Engineer: The target is a DNA polymerase beta-like N-terminal domain-containing protein from Chloroflexota.

Target sequence: MENAEIAEVFRKIADMLEARKDNVFKIRAYRKAAESIEALNEPLKNFVRADRLREVPGVGTAIAKKISELVSTGKLGFYDRLKTEASGDNTPKPDSKGEKAR

Starting nanobody, numbered sequentially along the chain: QVQLVESGGGLVQAGGSLRLSCAASRRLDDSLIIAWFRQAPGKEREFVAKILMSRGYTTYGDSVKGRFTISRDNAEYLVYLQMDSLKPEDTAVYYCAARDISTLSDGYEGYDYWGQGTQVTVSS

This is the structural model for those sequences.
């Protein structure tokens, strides 16, 4: 389940980027990363601990940093900001902790 | 933003079955994980089962695997916990809870929305 939960975060990132007509190669990278994470036969946390995230197809430098943030803190600021912007909610922006979207 | 109300608790003989329902005040959208927790007197809340609303994937606590099943209705206003082969150690208050997929948590502290609970008592 944890790999599936993490994969879903990245799949929804791809969906939100697609809705705003972002770069198609970036969108594909997030979707590929989500597919690869979901298909893993061991917890993604093992790849984080071993600094092996680059072995996961679709996971480059930017996505690896986002996975590490999500796994280590339980939150991903980039996802939260995209969700707030996409929904148009008046919910105050969560306290950003410095990660910038790429 | 979502209110949750559990129902279906009660007294049941060991070996029996019971189905709990969790009713939501709005549709449980695909950004949510819905979980059941339980708490026996003097113990911390224990994870029972969860469902990823976007994909329908389910996970179970080790003590209930093979006996309990979490599911949802087609309209996504209800989440169920089917409890079969009940044991006296399943006696607890059962809580429905919800969190966003972006809040990774192994424990109950990561859940933002909670029902008031429903009592399940399994007699020997």
């Amino acid at each position: 389940m944890e790999n599936a939960e993490i994969a879903e975060v990245f799949r929804k990132i791809a969906d939100m980027l697609e809705a705003r007509k972002d770069n198609v190669f970036k969108i594909r990278a997030y979707r590929k990363a989500a597919e690869s994470i979901e298909a893993l036969n061991e917890p993604l946390k093992n790849f984080v601990r071993a600094d092996r995230l680059r072995e996961v197809p679709g996971v480059g430098t930017a996505i690896a940093k986002k996975i590490s943030e999500l796994v280590s803190t339980g939150k991903l600021g980039f996802y939260d900001r995209l969700k707030t912007e996409a929904s148009g909610d008046n919910t105050p922006k969560p306290d950003s902790k410095g990660e910038k979207a790429r | 933003q979502v209110q949750l109300v559990e129902s279906g608790g009660g007294l049941v003989q060991a070996g029996g079955s019971l189905r709990l329902s969790c009713a939501a005040s709005r549709r449980l959208d695909d950004s949510l994980i819905i979980a059941w927790f339980r708490q026996a007197p003097g113990k911390e809340r224990e994870f029972v089962a969860k469902i990823l609303m976007s994909r329908g994937y389910t996970t179970y606590g080790d003590s209930v695997k093979g006996r309990f099943t979490i599911s949802r209705d087609n309209a996504e206003y209800l989440v169920y916990l089917q409890m079969d082969s009940l044991k006296p150690e399943d006696t607890a208050v059962y809580y429905c809870a919800a969190r966003d997929i972006s809040t990774l948590s192994d424990g109950y502290e990561g859940y933002d929305y909670w029902g008031q609970g429903t009592q399940v008592t399994v007699s020997s």

Analyst: Every structure and every effect on binding discussed here comes from computation rather than experiment.

Engineer: What does K50Y+I101M+L104F do to the starting template?

Analyst: The predicted effect is strongly negative. In the template, the binder's Lys50 in CDR2 rests on target Met1 and forms a salt bridge with Glu5. In CDR3, Ile101 lies against the target's Glu8, Val9, Lys12 and Tyr79, and Leu104 against its Ile6, Leu70 and Gly74. Tyrosine removes a charge and the other changes reshape greasy contacts, but the mutant has no reliable placement, so the blame cannot be divided.

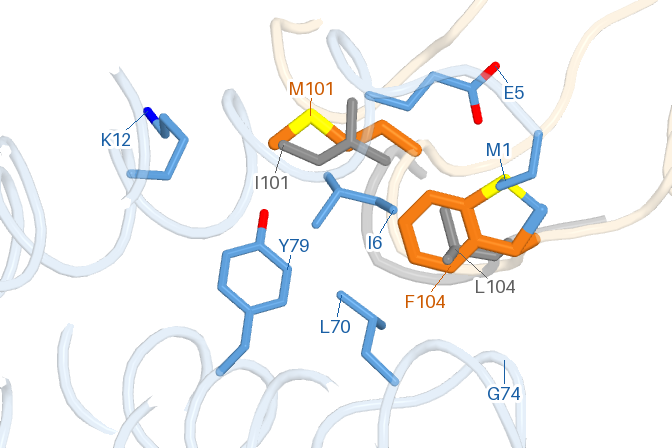
L104F and I101M near target Ile6, Lys12, Leu70 and Tyr79, with old side chains gray, new ones orange and target residues blue. Dashes in these pictures mark polar contacts in a single prediction; a bond that most other predictions lack is treated as absent in the text.

Engineer: And Y57R, in CDR2?

Analyst: It is computed to be unfavorable. The binder's Tyr57 covers target Ala4 and Glu38 and hydrogen-bonds to the latter. Arginine could in principle pair with that glutamate, but its position is uncertain, and the flat ring may matter more than an added charge.

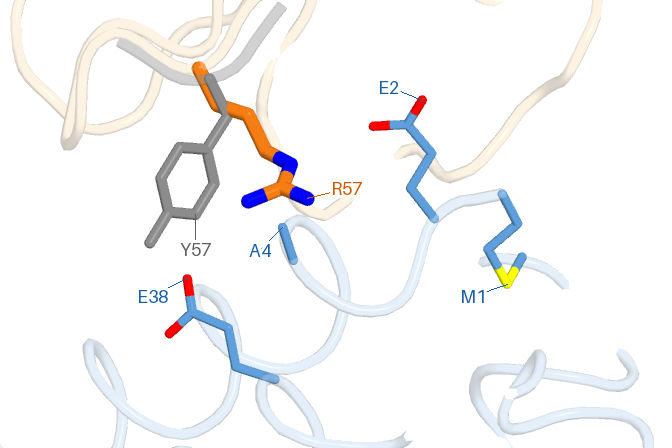
Y57R beside target Ala4 and Glu38.

Engineer: How does S102N+T103A+D106G fare in CDR3?

Analyst: Its predicted effect is very negative. The binder's Ser102 touches target Tyr79 and hydrogen-bonds to Asp80, Thr103 hydrogen-bonds to target Lys75, and Asp106 has no lasting partner. Both hydroxyls go and glycine may loosen the loop, though no trustworthy complex emerges to show which matters.

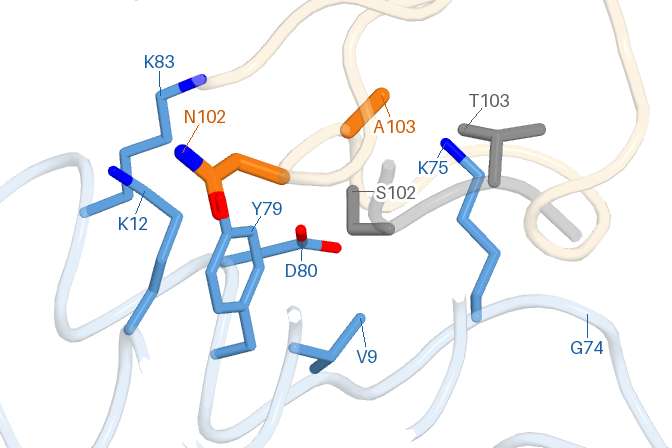
S102N and T103A near target Lys75, Tyr79 and Asp80, with the mutant laid onto the template's pose.

Engineer: What about S54T?

Analyst: That is computed to be unfavorable. The binder's Ser54, in CDR2, sits against target Glu8 and hydrogen-bonds to it. Threonine keeps a hydroxyl, so its extra methyl may be awkward here, but the modelled arrangement is too doubtful to confirm that.

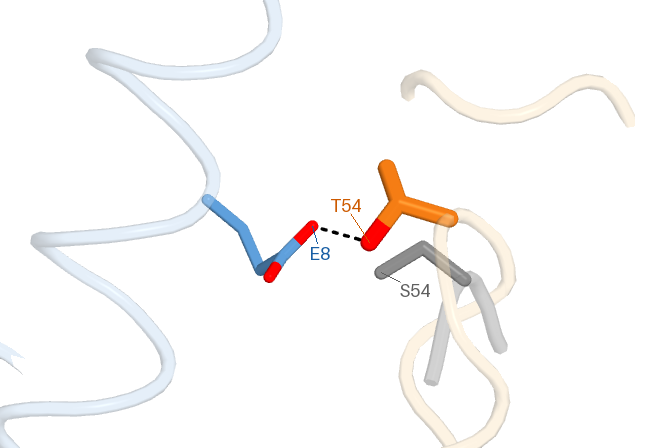
S54T next to target Glu8.

Engineer: What happens with K50H+L52M+Y57N?

Analyst: The predicted effect is heavily negative. These CDR2 changes give up a dependable positive charge beside target Glu5, the branched leucine on target Met1 and Ala4, and the ring over target Glu38. Any could hurt, and the mutant cannot be placed with confidence.

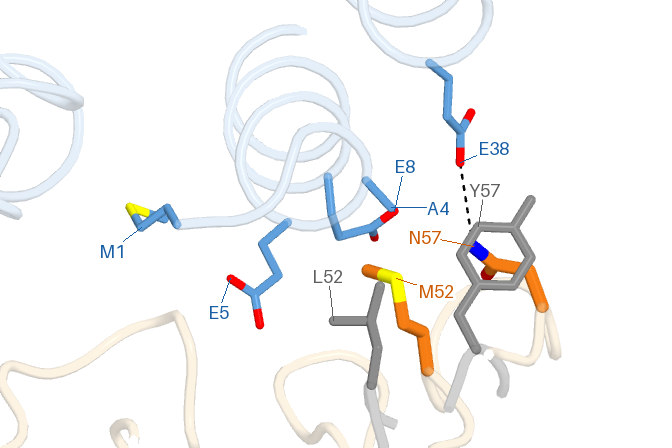
L52M and Y57N near target Met1, Ala4 and Glu38.

Engineer: And S102E by itself?

Analyst: It comes out as unfavorable in the computation. Glutamate would put a longer, negative side chain where serine bonds to target Asp80. Repulsion or crowding is plausible, although the new contacts are unresolved.

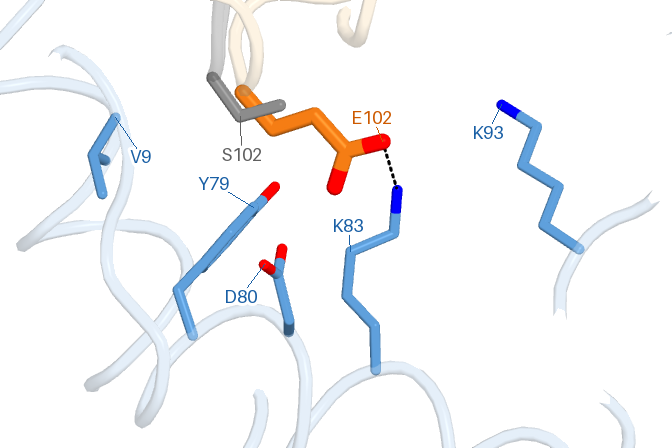
S102E near target Tyr79, Asp80 and Lys83.

Engineer: How about R55W, in CDR2?

Analyst: The predicted effect is negative. The binder's Arg55 forms a salt bridge with target Glu38 while lying near the like-charged Arg11. Tryptophan would remove both attraction and repulsion. With no dependable structure, I can only infer that the salt bridge is worth the unfriendly neighbor.

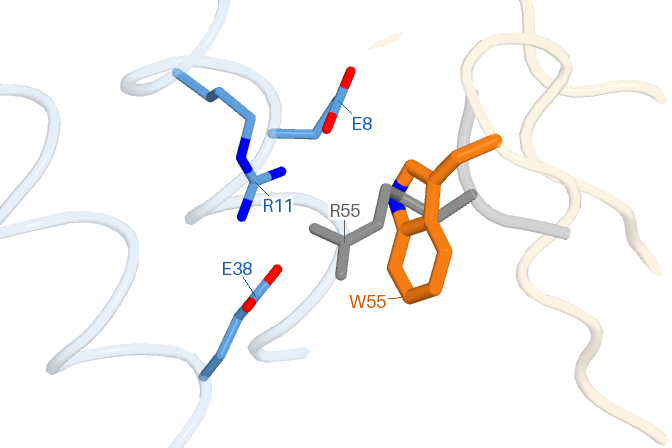
R55W near target Arg11 and Glu38.

Engineer: What does R55M+T103L+L104V give?

Analyst: It is computed to be highly unfavorable. Methionine cannot pair with target Glu38, leucine lacks the hydroxyl of Thr103, and valine has less reach toward target Ile6 and Leu70. The mutant settles into no clear position, and these possible costs cannot be separated.

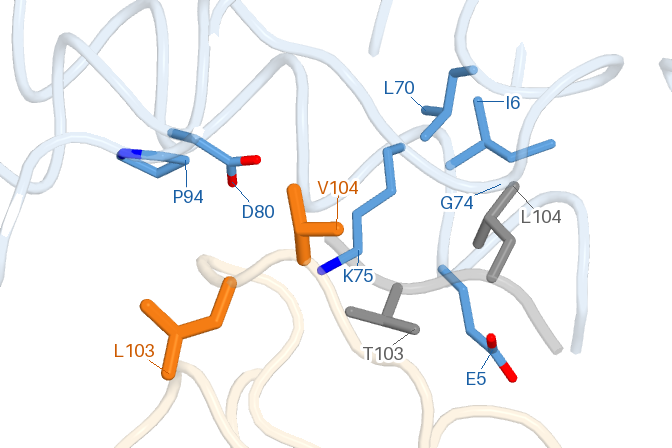
L104V and T103L near target Ile6, Leu70, Gly74 and Lys75, with the mutant laid onto the template's pose.

Engineer: What about S102Y?

Analyst: Its predicted effect is negative. A ring might seem a good partner for target Tyr79, but no convincing complex forms. Taken with glutamate, this suggests that binder position 102 has little room.

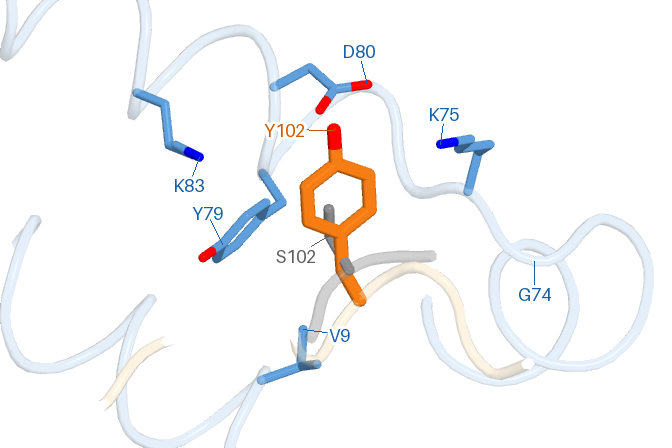
S102Y near target Val9, Tyr79 and Asp80.

Engineer: And L52N?

Analyst: This change alone is computed to be strongly unfavorable. The binder's Leu52 covers the nonpolar Met1 and Ala4 of the target. The mutant's geometry is uncertain, but a polar amide probably makes a poor cover for that patch.

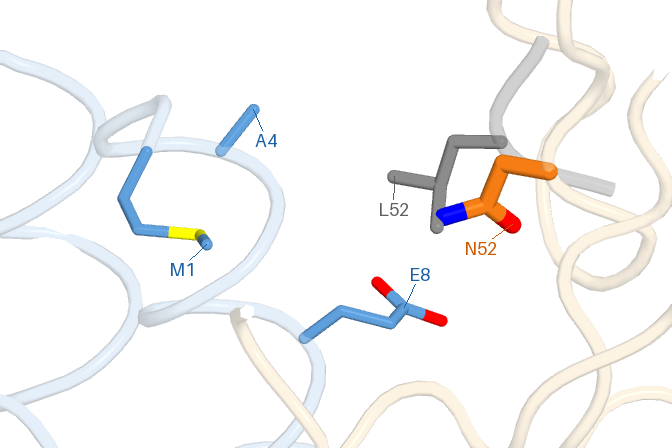
L52N beside target Met1 and Ala4.

Engineer: How does D29Q, in CDR1, turn out?

Analyst: The predicted effect is strongly positive, and this mutant becomes the template. Neither residue makes a steady target contact. Elsewhere, the binder's Lys50 gains packing and a salt bridge with target Glu2, Thr59 also reaches Glu2, and Leu104 loses its packing on target Gly74. Removing a negative charge might alter the loop or the overall electrostatics, but no direct contact explains the gain.

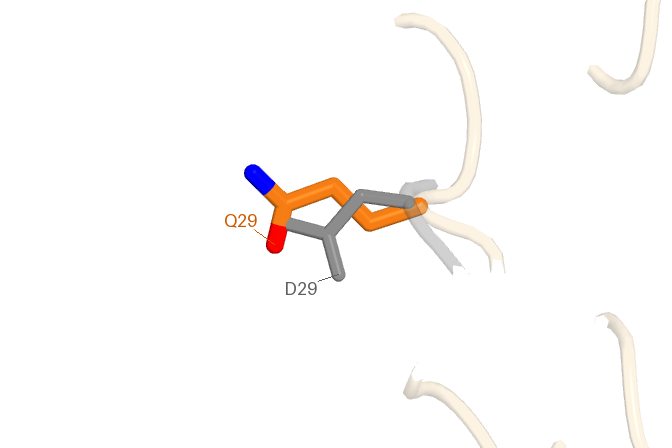
D29Q, with no target residue close enough to be drawn.

Engineer: What does S54N do on that template?

Analyst: It is computed to be very unfavorable. Like serine, asparagine lies against target Glu8 and hydrogen-bonds to it, so the contacts do not account for the drop. Together with threonine, it hints that small size matters here.

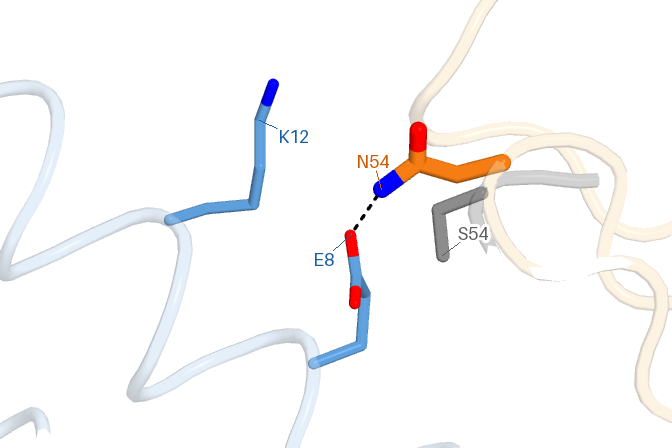
S54N near target Glu8 and Lys12.

Engineer: And I101V?

Analyst: The predicted effect is sharply negative. The shorter valine keeps target Glu8 and Val9 but no longer reaches Lys12 or Tyr79, and the contacts with target Glu2 disappear. The binder's Asp100 gains a hydrogen bond to Tyr79 and Thr103 leans on target Lys75, apparently without making up the loss in this setting.

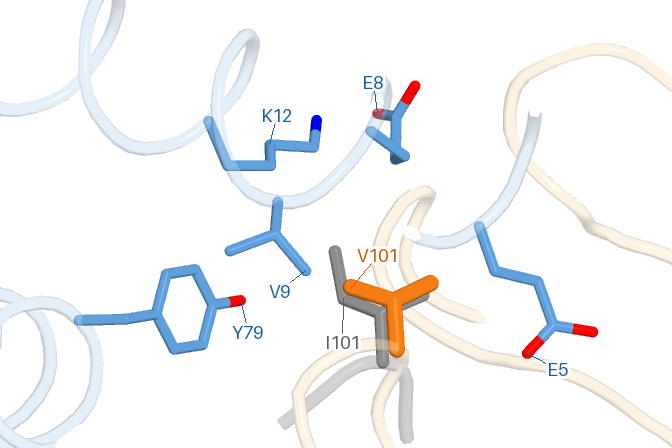
I101V among target Glu8, Val9, Lys12 and Tyr79.

Engineer: What about S54L+I101F+S102A?

Analyst: That combination is computed to be deeply unfavorable. Leucine cannot supply serine's hydrogen bond to target Glu8, and phenylalanine adds bulk near target Val9. Alanine replaces a serine that, in this template, touches target Tyr79 and bonds through its backbone to Lys75. The prediction finds no firm pose, and no single cause stands out.

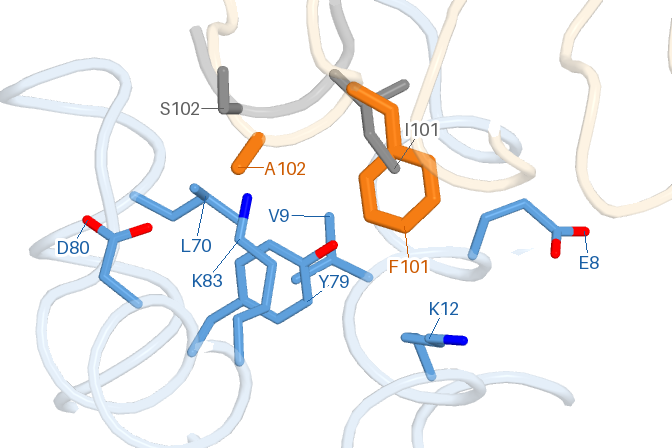
I101F and S102A near target Val9, Lys12 and Tyr79.

Engineer: How does I101V+S102G+T103V fare?

Analyst: The predicted effect is positive, and all three changes enter the template. The binder's Val101 again holds only target Glu8 and Val9. Gly102 merely grazes the surface around target Val9, Leu70 and Tyr79, while Val103 brushes target Gly74 and Lys75. The hydrogen bonds to Lys75 go, as does packing on target Glu2 and that of Leu104 on target Glu5.

Meanwhile, the binder's Asp100 hydrogen-bonds to target Tyr79 and nestles against both Tyr79 and Lys83. Since I101V alone is predicted to hurt, its effect seems to depend on its neighbors, which may let the loop settle differently.

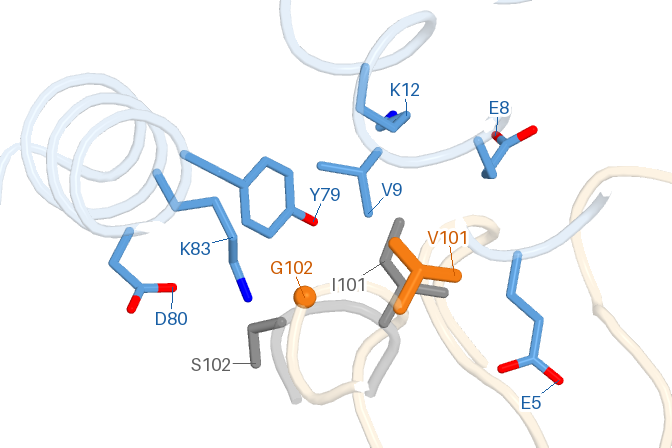
I101V and S102G near target Glu8, Val9 and Tyr79.

Engineer: And I33V+Y108P+D112A?

Analyst: It is computed to be favorable, so these are carried forward too. The binder's Val33, in CDR1, rests on target Glu5 just as isoleucine does, and CDR3 positions 108 and 112 have no stable target contact before or after. Proline might stiffen the loop and alanine removes a negative charge, but the contacts offer no explanation and no one change can be credited.

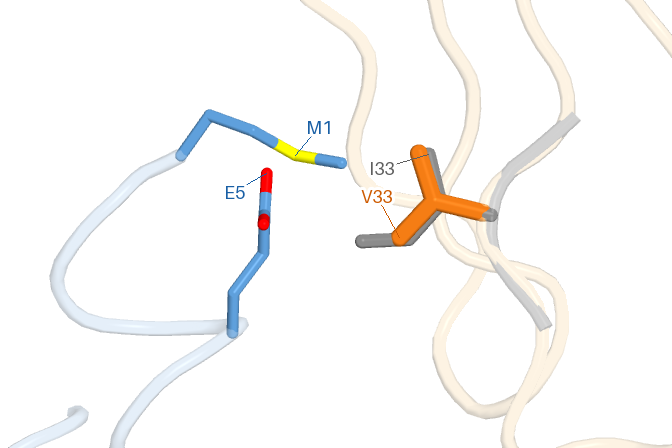
I33V beside target Met1 and Glu5.

Engineer: What does G102S do now?

Analyst: The predicted effect is strongly negative. Serine presses on target Tyr79, where glycine only skims the surface, and it recovers neither of its earlier hydrogen bonds. This isolates glycine as important in the current loop, perhaps because it permits a close approach or a backbone shape that a side chain hinders.

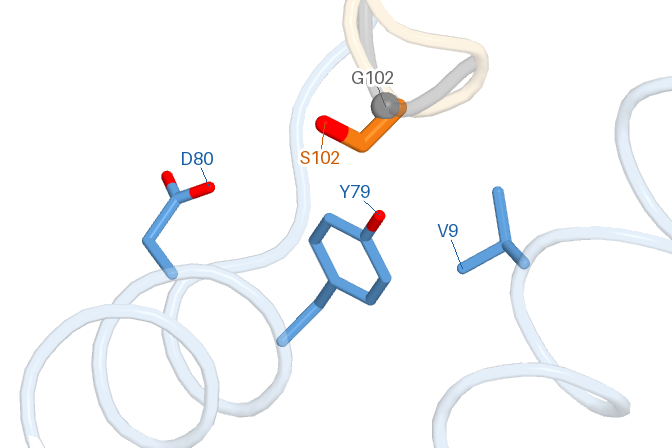
G102S near target Val9, Tyr79 and Asp80, with the template laid onto the mutant's pose.

Engineer: How about K50R+L52H+S54K?

Analyst: It is computed to be highly unfavorable. The binder's Arg50 keeps the salt bridge to target Glu5 but leaves Met1. His52 touches and hydrogen-bonds to Glu5 instead of covering target Met1, Ala4 and Glu8, and Lys54 abandons Glu8 for a salt bridge with target Asp15. The binder's Val33 and Val101 also lose their hold on Glu5 and Val9, respectively, and its Asp106 ends up near the like-charged Glu5. The new polar links seem a poor trade for the lost packing.

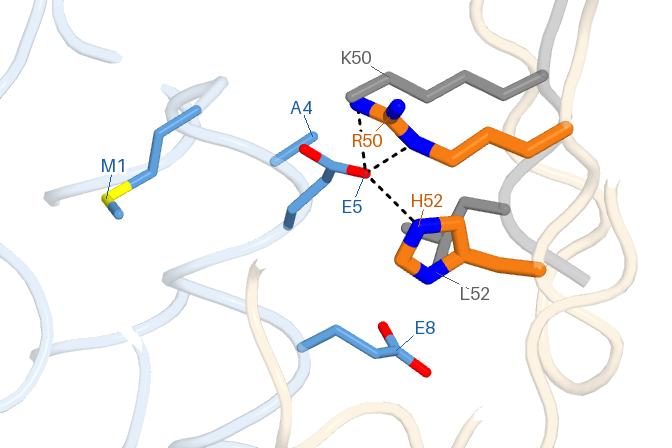
L52H and K50R near target Met1, Ala4, Glu5 and Glu8.

Engineer: And R55K?

Analyst: The predicted effect is neutral, and the template keeps arginine. Lysine preserves the salt bridge with target Glu38, adds some packing there and remains near target Arg11. Set beside tryptophan, this suggests that positive charge is what counts.

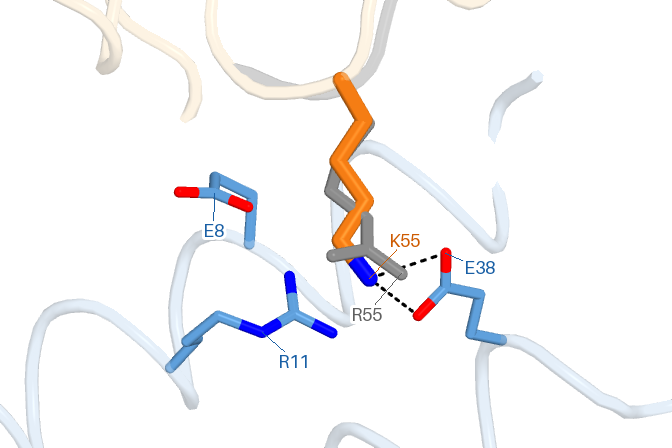
R55K near target Arg11 and Glu38.

Engineer: Which design is best overall?

Analyst: The one carrying D29Q+I33V+I101V+S102G+T103V+Y108P+D112A, which is computed to be far more favorable than the start and has a confidently modelled interface.

Its sequence: QVQLVESGGGLVQAGGSLRLSCAASRRLQDSLVIAWFRQAPGKEREFVAKILMSRGYTTYGDSVKGRFTISRDNAEYLVYLQMDSLKPEDTAVYYCAARDVGVLSDGPEGYAYWGQGTQVTVSS

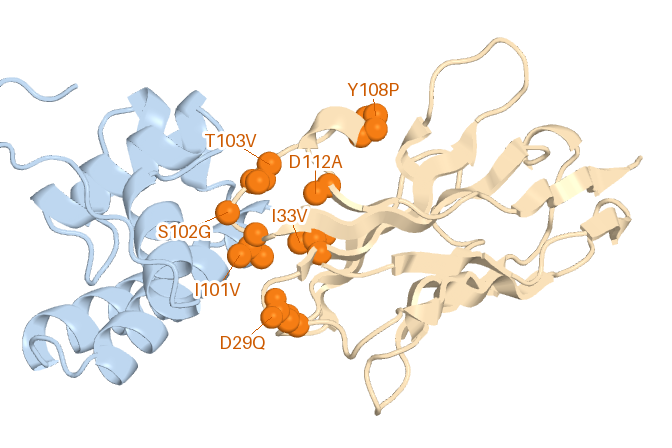
The final complex, with the target pale blue, the binder pale orange and side chains that differ from the start as orange spheres.

Engineer: So what does this target want from a binder?

Analyst: The predictions favor positive charges facing its glutamates: binder Lys50 and Arg99 at Glu5, and arginine or lysine at 55 for Glu38. They favor nonpolar Leu52 over target Met1 and Ala4, aromatic Tyr57 at Ala4 and Glu38, and small Ser54 at Glu8.

The preferred CDR3 puts Val101 on target Glu8 and Val9, accompanied by Gly102 and Val103, and Leu104 on target Ile6, Leu70 and Gly74, with a backbone hydrogen bond to Gly74. The binder's Asp30 and Asp100 pair with target Lys12 and Lys83, though neither they nor Arg99 are varied here. Away from the contacts, glutamine is favored over aspartate at binder position 29.

The predictions argue against a polar residue at 52, larger side chains at 54 or 102, losing the charge at 55 or the ring at 57, and shortening Ile101 without changing its neighbors.